The target is the CRISPR system Cms protein Csm2 from Chromatiaceae.

Target sequence: MDLSRVRFGANLEAQLFNEVAQRCAKTISESNQRCNKPSQLRRFYDELLMWVAKVEQAPERFAEYRPFILMLNAKAAYAKGRDLVDANFVALLNHCLRQAEDAKTLGQVKLFLEAFLGFYKAERPREN

Starting antibody Fv, with heavy chain (HC) and light chain (LC) each numbered sequentially: VH: QVQLVQSGAEVKKPGASVKVSCKASGYFYELFIINWMRQAPGQGLEWMGWIPYKNGETTYADKFQGRVTFTLDTSISTAYMELSRLRSDDTAVYYCARMFDFGGLTWFFKWGQGTLVTVSS VL: DVVMTQSPLSLPVTLGQPASISCRSSQSVLSSDKVDLLHWYLQKPGQSPQLLIYLVSLQFWGVPDRFSGSGSGTDFTLKISRVEAEDVGVYYCMQTKQLPYTFGQGTKLEIK

Modelled complex:
């Protein structure tokens, strides 16, 4: 899975939250029909929202929150072991979260995953 | 921000004891398990055991059972490792490390700077 | 005890070239939740170990993209796509499947 265009920071690619997110959604929707149900992927986004809220209230404490934000990767590995998600989703999540360096980049990760899930629902519309 | 600061180097004679401290910091420090390792000069890493910050229920590697004691002082967020009846082959750098435990998924994510203990006659 | 065996133990590499380190466990490190409890650490000269890769393939924060981990069961690999001068040190694999936790012997990476 090519993640080279999924980049966060000062100079975002214009298509990051559109074409790039859509391509990721298409690739993951096609990788394994037994797993990656929209509701399973949504759970990771919903937990990320909780951390985004905590960071927004106290941006200076980001370094204290980071280990727990990154723990979402372990939760994804756990879900993969139970056939709920596949290696492509785990790789996408790890690639995104390891780029979160502060409140700004965490917010960009949130926006990307939100766009990804929007496109993902369109790829698997009869699944919840 | 997340730091493990260990006590300074020690020189001991055979038969003595040494107590190494490891001061933890960070907002969620009580969620972690402190592990102790050692590394003899020019050699690899050896696990000695752990102590969960939350409940203090120690586990020791069999090799060290009966000679090592882990304790906590929760009021100052400090873990201690005491090794008794020292021998020259106990000369090593001693490390503490923080471990996550998420439903049995475990890994060390932060190590202290190490404490050199030299045992010589 | 689970014996972790690394190969090679000494790894001289030309700057900019790829490197690969093998780690084999004497028994499965697969948890009951079907996750291999295998991690990679780098100990740079004069420093304490630092986490590179956890749970086989997850890159820790601050770890360059050139580091990757793979494997399953008893056979695991750490790869560096292009070795840089800052990569010098001793690499350890480690299992946390069962007590006592055990490390590989270490692989000393050096620039030729």
């Amino acid at each position: 899975m090519d993640l080279s265009r999924v980049r966060f920071g000062a100079n975002l690619e214009a298509q990051l939250f559109n074409e790039v997110a859509q391509r990721c959604a298409k690739t993951i929707s096609e990788s394994n029909q037994r797993c990656n149900k929209p509701s399973q992927l949504r759970r990771f986004y919903d937990e990320l929202l909780m951390w985004v809220a905590k960071v927004e209230q106290a941006p200076e404490r980001f370094a204290e929150y980071r280990p727990f934000i990154l723990m979402l990767n372990a939760k994804a590995a756990y879900a993969k072991g139970r056939d709920l998600v596949d290696a492509n989703f785990v790789a996408l999540l790890n690639h995104c979260l390891r780029q979160a360096e502060d409140a700004k980049t965490l917010g960009q990760v949130k926006l990307f995953l939100e766009a990804f899930l929007g496109f993902y629902k369109a790829e698997r519309p009869r699944e919840n | 921000q997340v730091q493990l600061v260990q006590s300074g180097a020690e020189v001991k004679k055979p038969g003595a004891s040494v107590k190494v401290s490891c001061k933890a910091s960070g907002y969620f420090y009580e969620l972690f398990i402190i592990n102790w390792m050692r590394q003899a000069p020019g050699q690899g890493l050896e696990w000695m055991g752990w102590i969960p910050y939350k409940n203090g229920e120690t586990t020791y590697a069999d090799k060290f059972q009966g000679r090592v004691t882990f304790t906590l002082d929760t009021s100052i967020s400090t873990a201690y490792m005491e090794l008794s009846r020292l021998r020259s082959d106990d000369t090593a750098v001693y490390y503490c490390a923080r471990m996550f435990d998420f439903g049995g998924l475990t890994w060390f994510f932060k190590w202290g700077q190490g404490t050199l203990v030299t045992v010589s006659s | 005890d689970v014996v972790m065996t690394q190969s090679p133990l000494s790894l001289p590499v030309t700057l900019g070239q790829p490197a690969s380190i093998s780690c084999r466990s004497s028994q499965s490190v697969l948890s009951s939740d079907k996750v291999d409890l295998l991690h990679w650490y780098l100990q740079k000269p004069g420093q304490s170990p630092q986490l590179l890769i956890y749970l086989v393939s997850l890159q820790f924060w601050g770890v360059p993209d050139r580091f990757s981990g793979s494997g399953s069961g008893t056979d695991f690999t750490l790869k560096i796509s292009r070795v840089e001068a800052e990569d010098v040190g001793v690499y350890y694999c480690m299992q946390t499947k069962q007590l006592p936790y055990t490390f590989g012997q270490g692989t000393k990476l050096e620039i030729k």

All structures and changes in binding described here are computed predictions, not measurements.

HC Phe28, in CDR-H1, rests against target Tyr65 and Phe68. What consequence does F28L have for binding? Predicted binding becomes stronger, and this candidate becomes the reference, the best design so far, on which further mutations are made. Leu28 keeps only the Phe68 contact, while neighboring HC Tyr27 leaves target Arg61 and gains Trp51, Tyr65 and Phe68. The smaller side chain may give Tyr27 room to settle against this aromatic patch.

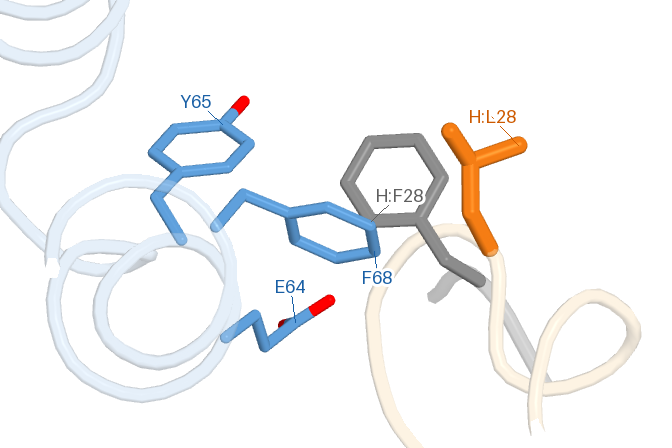
HC F28L with target Glu64, Tyr65 and Phe68, showing the old side chain in gray, the new one in orange and target residues in blue. Only one of the repeated predictions is pictured each time, with dashes for its possible hydrogen bonds; the discussion ignores those that don't recur across predictions.

LC framework residue Tyr54 hydrogen-bonds to target Asn73, and LC Phe60, in CDR-L2, touches target Leu70. Is Y54Q+F60I neutral as far as binding goes? No, it is predicted to be highly detrimental, and the reference stays. The complex cannot be modelled reliably, so there are no new contacts to interpret. Losing either aromatic side chain could be responsible.

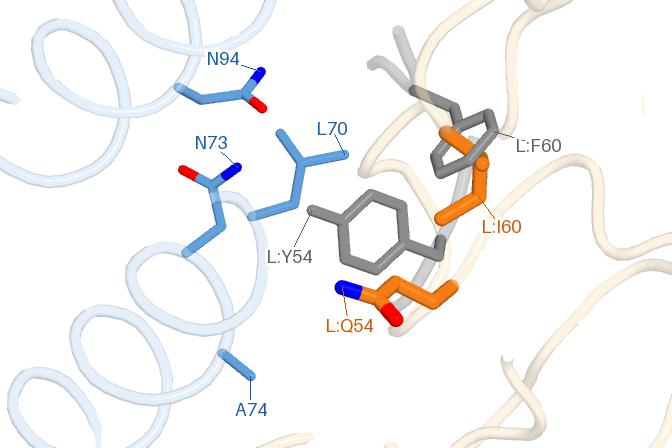
LC Y54Q+F60I with target Leu70, Asn73, Ala74 and Asn94.

LC Leu58, in CDR-L2, lies against target Asn73 and Asn94. Is L58M likely to hurt the interaction? Yes, it is expected to hurt badly, and the mutation is dropped. No dependable binding arrangement emerges to explain why, though flexible methionine may fit less well than compact, branched leucine.

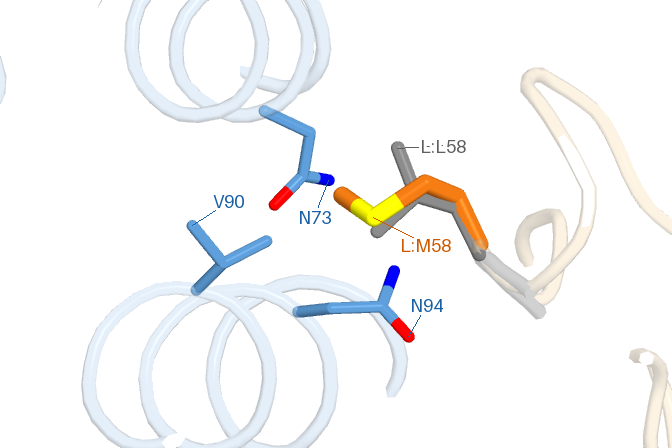
LC L58M with target Asn73, Val90 and Asn94.

HC Phe32, in CDR-H1, contacts target Phe68. What does F32M do to binding? Predicted binding becomes much weaker, so Phe32 stays. Met32 makes no lasting target contact, and although HC Tyr29 reaches Phe68, HC Tyr27 loses its packing against target Trp51, Tyr65 and Phe68. The ring at position 32 may help hold the whole loop in place.

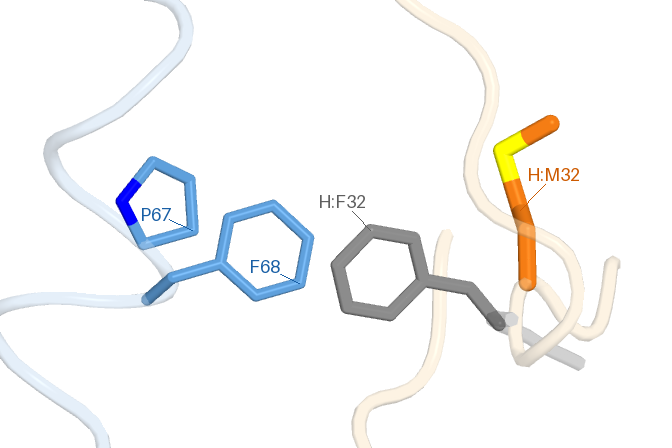
HC F32M with target Pro67 and Phe68.

LC Asp33, in CDR-L1, touches target Tyr78 and forms a salt bridge with target Arg82, while HC Phe32 meets target Phe68. Is HC F32M + LC D33M a neutral change? No, it is computed to be very harmful, and neither mutation is kept. Met32 again has no stable contact, and uncharged Met33 retains Tyr78 without the salt bridge. Since F32M alone fares very poorly, this candidate says little about D33M.

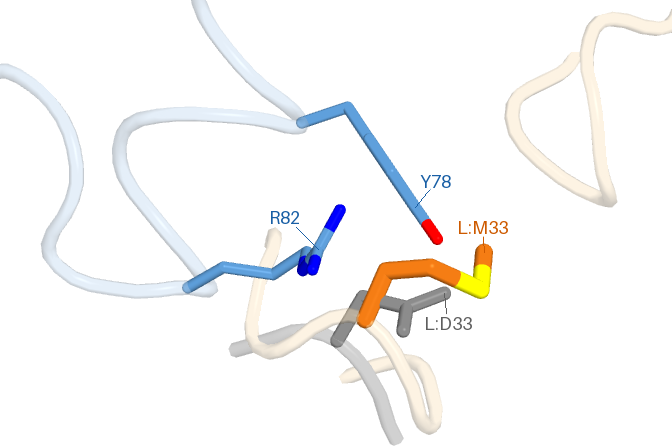
LC D33M with target Tyr78 and Arg82.

Would LC Y54T, which replaces the tyrosine hydrogen-bonded to target Asn73, hurt the interaction? Yes, the predicted loss is large, and the reference stands. Thr54 has no consistent contact with the target, and HC Tyr27 also loses several contacts. Threonine has a hydroxyl too, but is probably too short to deliver it to Asn73.

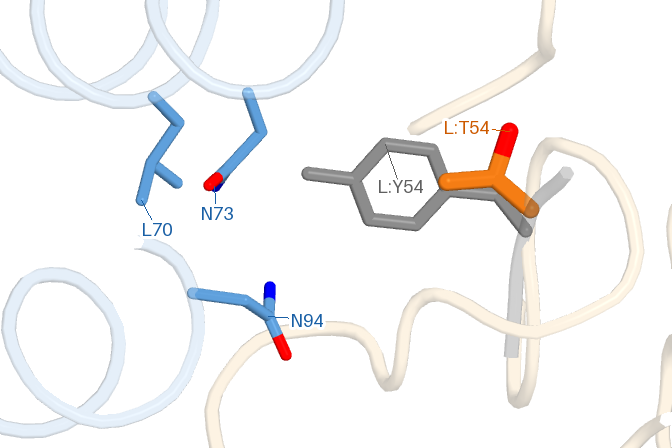
LC Y54T with target Leu70, Asn73 and Asn94.

HC Gly103, in CDR-H3, has no regular contact with the target. How does G103K affect binding? Modelled binding becomes stronger, and this candidate is the new reference. Lys103 lies against target Tyr78, and the likely benefit is that its long hydrocarbon stem offers the ring a surface that glycine lacks. The salt bridge between LC Asp33 and target Arg82 disappears, which suggests that it is dispensable.

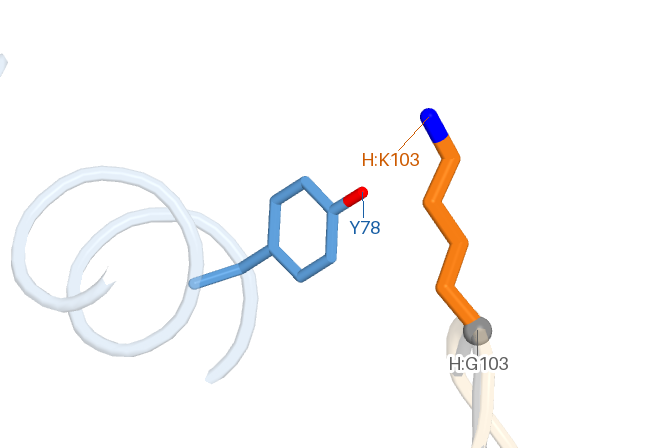
HC G103K with target Tyr78.

LC Val35, in CDR-L1, only grazes target Ala77 and Tyr78, while LC Leu58 meets target Asn73 and Asn94. Is V35Y+L58M neutral for binding? No, it is predicted to be strongly detrimental, and the pair is discarded. Tyr35 reaches target Ala77 and Lys80, and Met58 adds target Val90 to the two asparagines, but LC Leu55 loses target Ala74 and HC Phe100 loses target Pro67. The new contacts may come at the cost of the overall fit. L58M is damaging alone, so the effect of V35Y remains unclear.

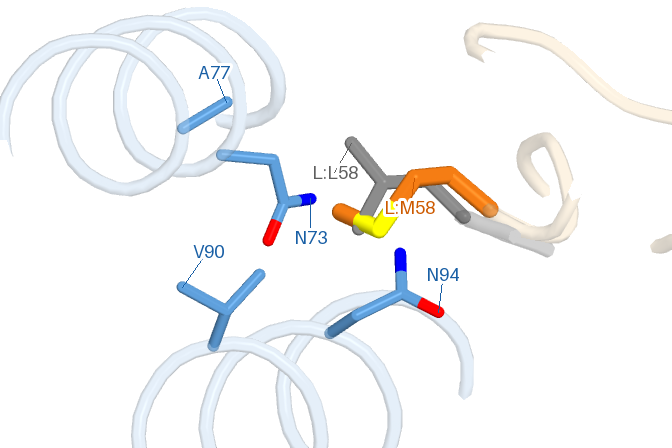
LC L58M with target Asn73, Ala77, Val90 and Asn94.

LC Lys97, in CDR-L3, makes no sustained target contact. Is K97L likely to harm the interaction? No, predicted binding stays about the same, and the mutation is not adopted. Leu97 does not engage the target either, which probably explains why removing the charge matters so little.

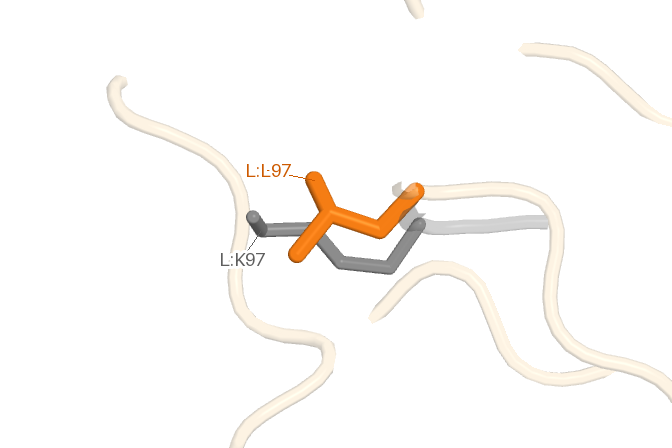
LC K97L, with no target residue near enough to be drawn.

In CDR-H3, HC Phe100 contacts target Pro67 and Met71, and HC Phe109 also touches Pro67. What consequence does F100L+F109Y have for binding? Computed binding becomes stronger, and both mutations enter the reference. The new side chains keep the same partners, while HC Arg98 gains target Pro67, HC Phe102 gains target Ala74, and HC Phe32 loses target Phe68. The loop may sit more snugly along the helix, but neither mutation can be credited separately.

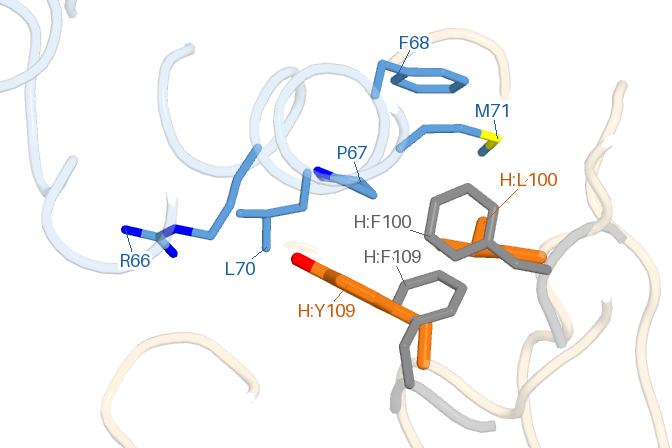
HC F100L+F109Y with target Arg66, Pro67, Phe68, Leu70 and Met71.

HC Tyr109 now rests on target Pro67. Is Y109I a neutral change? No, it is predicted to be detrimental, and Tyr109 is retained. Ile109 still touches Pro67, but the contacts just gained by HC Arg98 and Phe102 vanish. Isoleucine branches close to the backbone and may shift the surrounding loop.

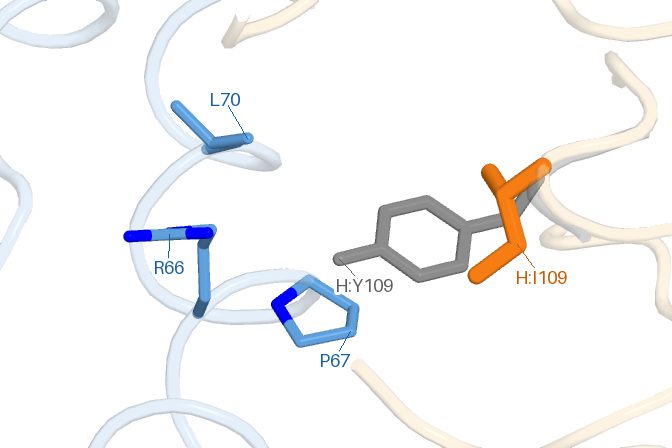
HC Y109I with target Arg66, Pro67 and Leu70.

LC Leu55, in CDR-L2, covers target Ala74. Should L55T be expected to hurt the interaction? Yes, modelled binding is far weaker, and the reference is unchanged. Thr55 fails to keep hold of the target, and HC Tyr27 loses target Trp51 and Phe68. Alanine presents only a methyl group, which a shorter, more polar side chain is probably ill suited to cover.

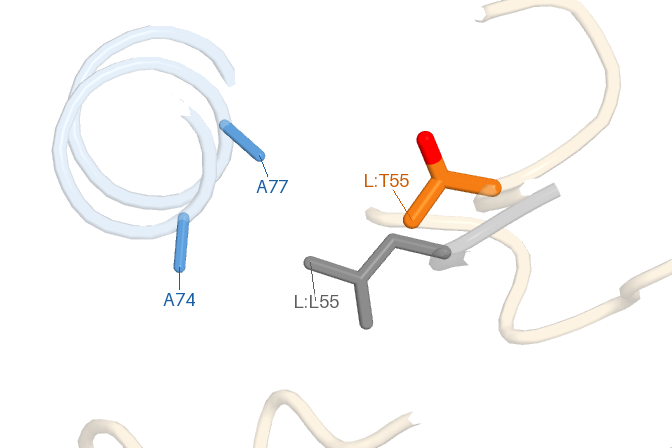
LC L55T with target Ala74 and Ala77.

What happens to binding when HC Y109R replaces the ring lying on target Pro67? Predicted binding becomes much weaker, and the candidate is set aside. Arg109 hydrogen-bonds to the Pro67 backbone, but LC Leu55 and Leu58 lose target Ala74 and Asn73, respectively. Accommodating a long, positive side chain near target Arg66 may disturb packing that is worth more than the new bond.

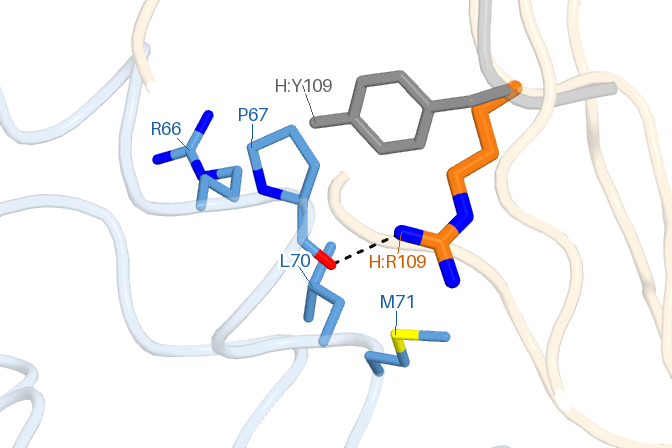
HC Y109R with target Arg66, Pro67, Leu70 and Met71.

HC Phe102, in CDR-H3, spans target Met71, Ala74, Lys75 and Tyr78. Is F102L neutral as far as binding goes? No, the predicted damage is severe, so Phe102 stays. Leu102 reaches only Met71, and HC Tyr27 comes away from the target's aromatic patch. The broad phenyl ring appears to bridge successive helical turns in a way that leucine cannot.

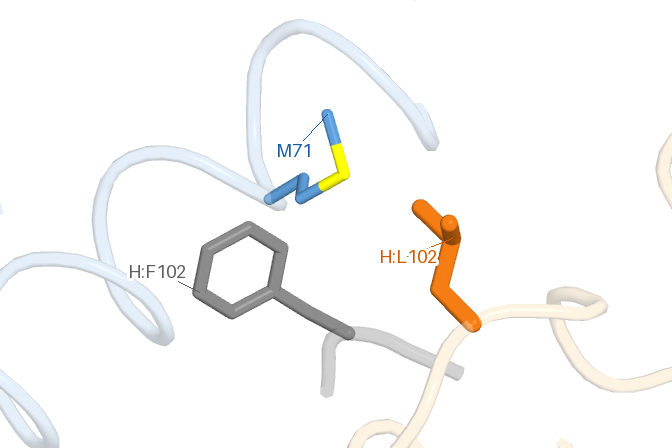
HC F102L with target Met71, the old binder superimposed on the new pose.

HC Y109D puts an acidic residue in place of the tyrosine on target Pro67. Is it likely to hurt the interaction? No, binding is expected to stay about the same, and the reference keeps tyrosine. Asp109 only brushes Pro67 and HC Arg98 loses it, so the contacts do not readily explain the tolerance. Nearby target Arg66 might favor a negative charge enough to offset the lost packing, which would also fit the poor result with arginine.

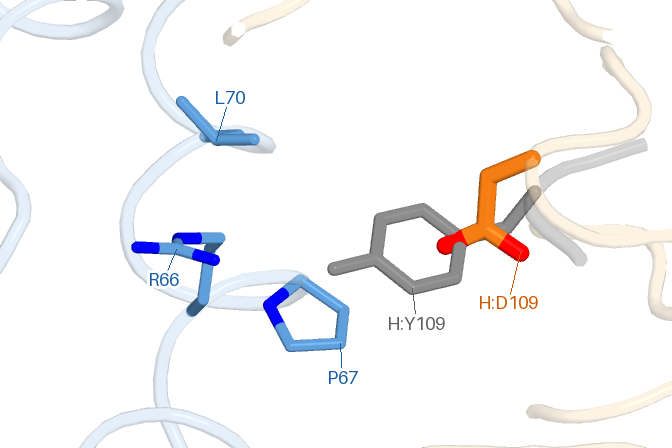
HC Y109D with target Arg66, Pro67 and Leu70.

LC Lys34, in CDR-L1, sits against target Gly81. What effect does K34H have on binding? Essentially none is predicted, and Lys34 remains. His34 makes the same contact and no others change, suggesting that this spot does not depend on lysine's charge or exact shape.

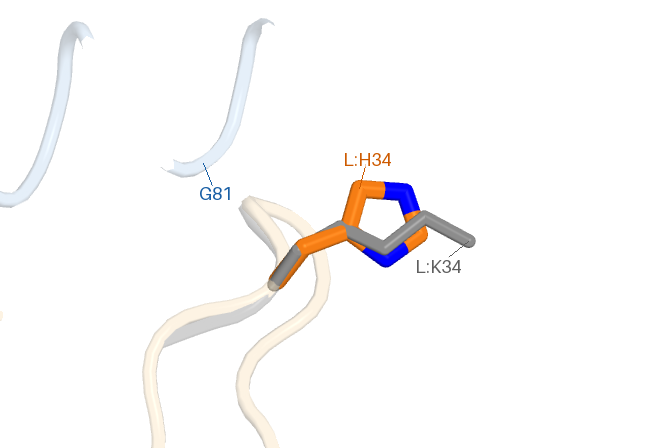
LC K34H with target Gly81.

HC Tyr27, in CDR-H1, nestles among target Trp51, Glu64, Tyr65 and Phe68, with a backbone hydrogen bond to Glu64. Is Y27F a neutral change? Yes, it is about neutral in the prediction, and the reference is kept. Phe27 preserves all these interactions, so the ring and backbone seem to matter more than the hydroxyl.

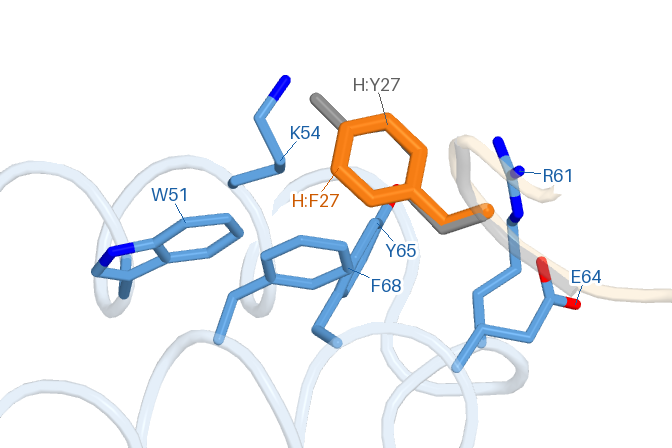
HC Y27F with target Trp51, Lys54, Arg61, Glu64, Tyr65 and Phe68.

The best design overall carries HC F28L+F100L+G103K+F109Y with an unchanged LC. Its interface is confidently modelled, and its predicted binding is far better than that of the starting antibody.

Final sequence: VH: QVQLVQSGAEVKKPGASVKVSCKASGYLYELFIINWMRQAPGQGLEWMGWIPYKNGETTYADKFQGRVTFTLDTSISTAYMELSRLRSDDTAVYYCARMLDFKGLTWFYKWGQGTLVTVSS VL: DVVMTQSPLSLPVTLGQPASISCRSSQSVLSSDKVDLLHWYLQKPGQSPQLLIYLVSLQFWGVPDRFSGSGSGTDFTLKISRVEAEDVGVYYCMQTKQLPYTFGQGTKLEIK

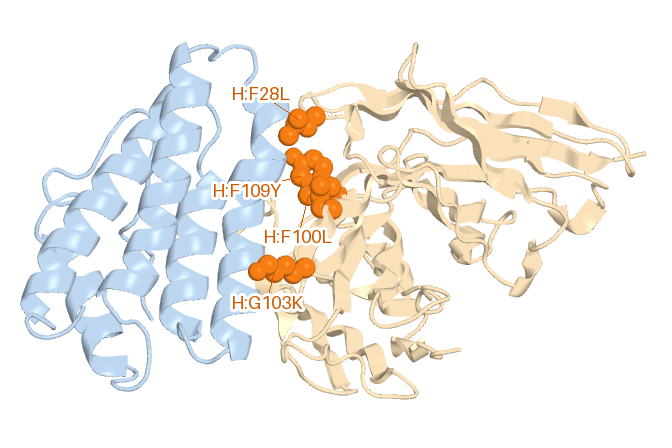
The whole final complex, with the target in pale blue, the binder in pale orange and side chains that differ from the start as orange spheres.

The predictions favor a binder that covers the helical surface of Csm2 from Glu64 to Tyr78 with well-fitted aromatic and aliphatic side chains. On the HC, that means tyrosine or phenylalanine at 27 for the target's aromatic patch, leucine beside it at 28, phenylalanine at 102 across target Met71 to Tyr78, and lysine at 103 against Tyr78. HC Leu100 and Tyr109 are favored as a pair around target Pro67, although aspartate serves about as well at 109. HC Phe32 is worth keeping, perhaps as support for its loop.

On the LC, the predictions favor Tyr54 for its hydrogen bond to target Asn73, Leu55 over target Ala74, and Leu58 against target Asn73 and Asn94. LC Gln59, Val63 and Asp65 add a polar network with target Arg7, Asn94 and Arg98, though no candidate tests its importance. LC positions 34 and 97 each tolerate the one substitution tried.

The changes to avoid are shorter side chains at LC 54, LC 55 or HC 102, methionine at HC 32 or LC 58, and isoleucine or especially arginine at HC 109. In these predictions, an extra contact or hydrogen bond is no guarantee of improvement, particularly when the packing of HC Tyr27 or CDR-L2 is lost along the way.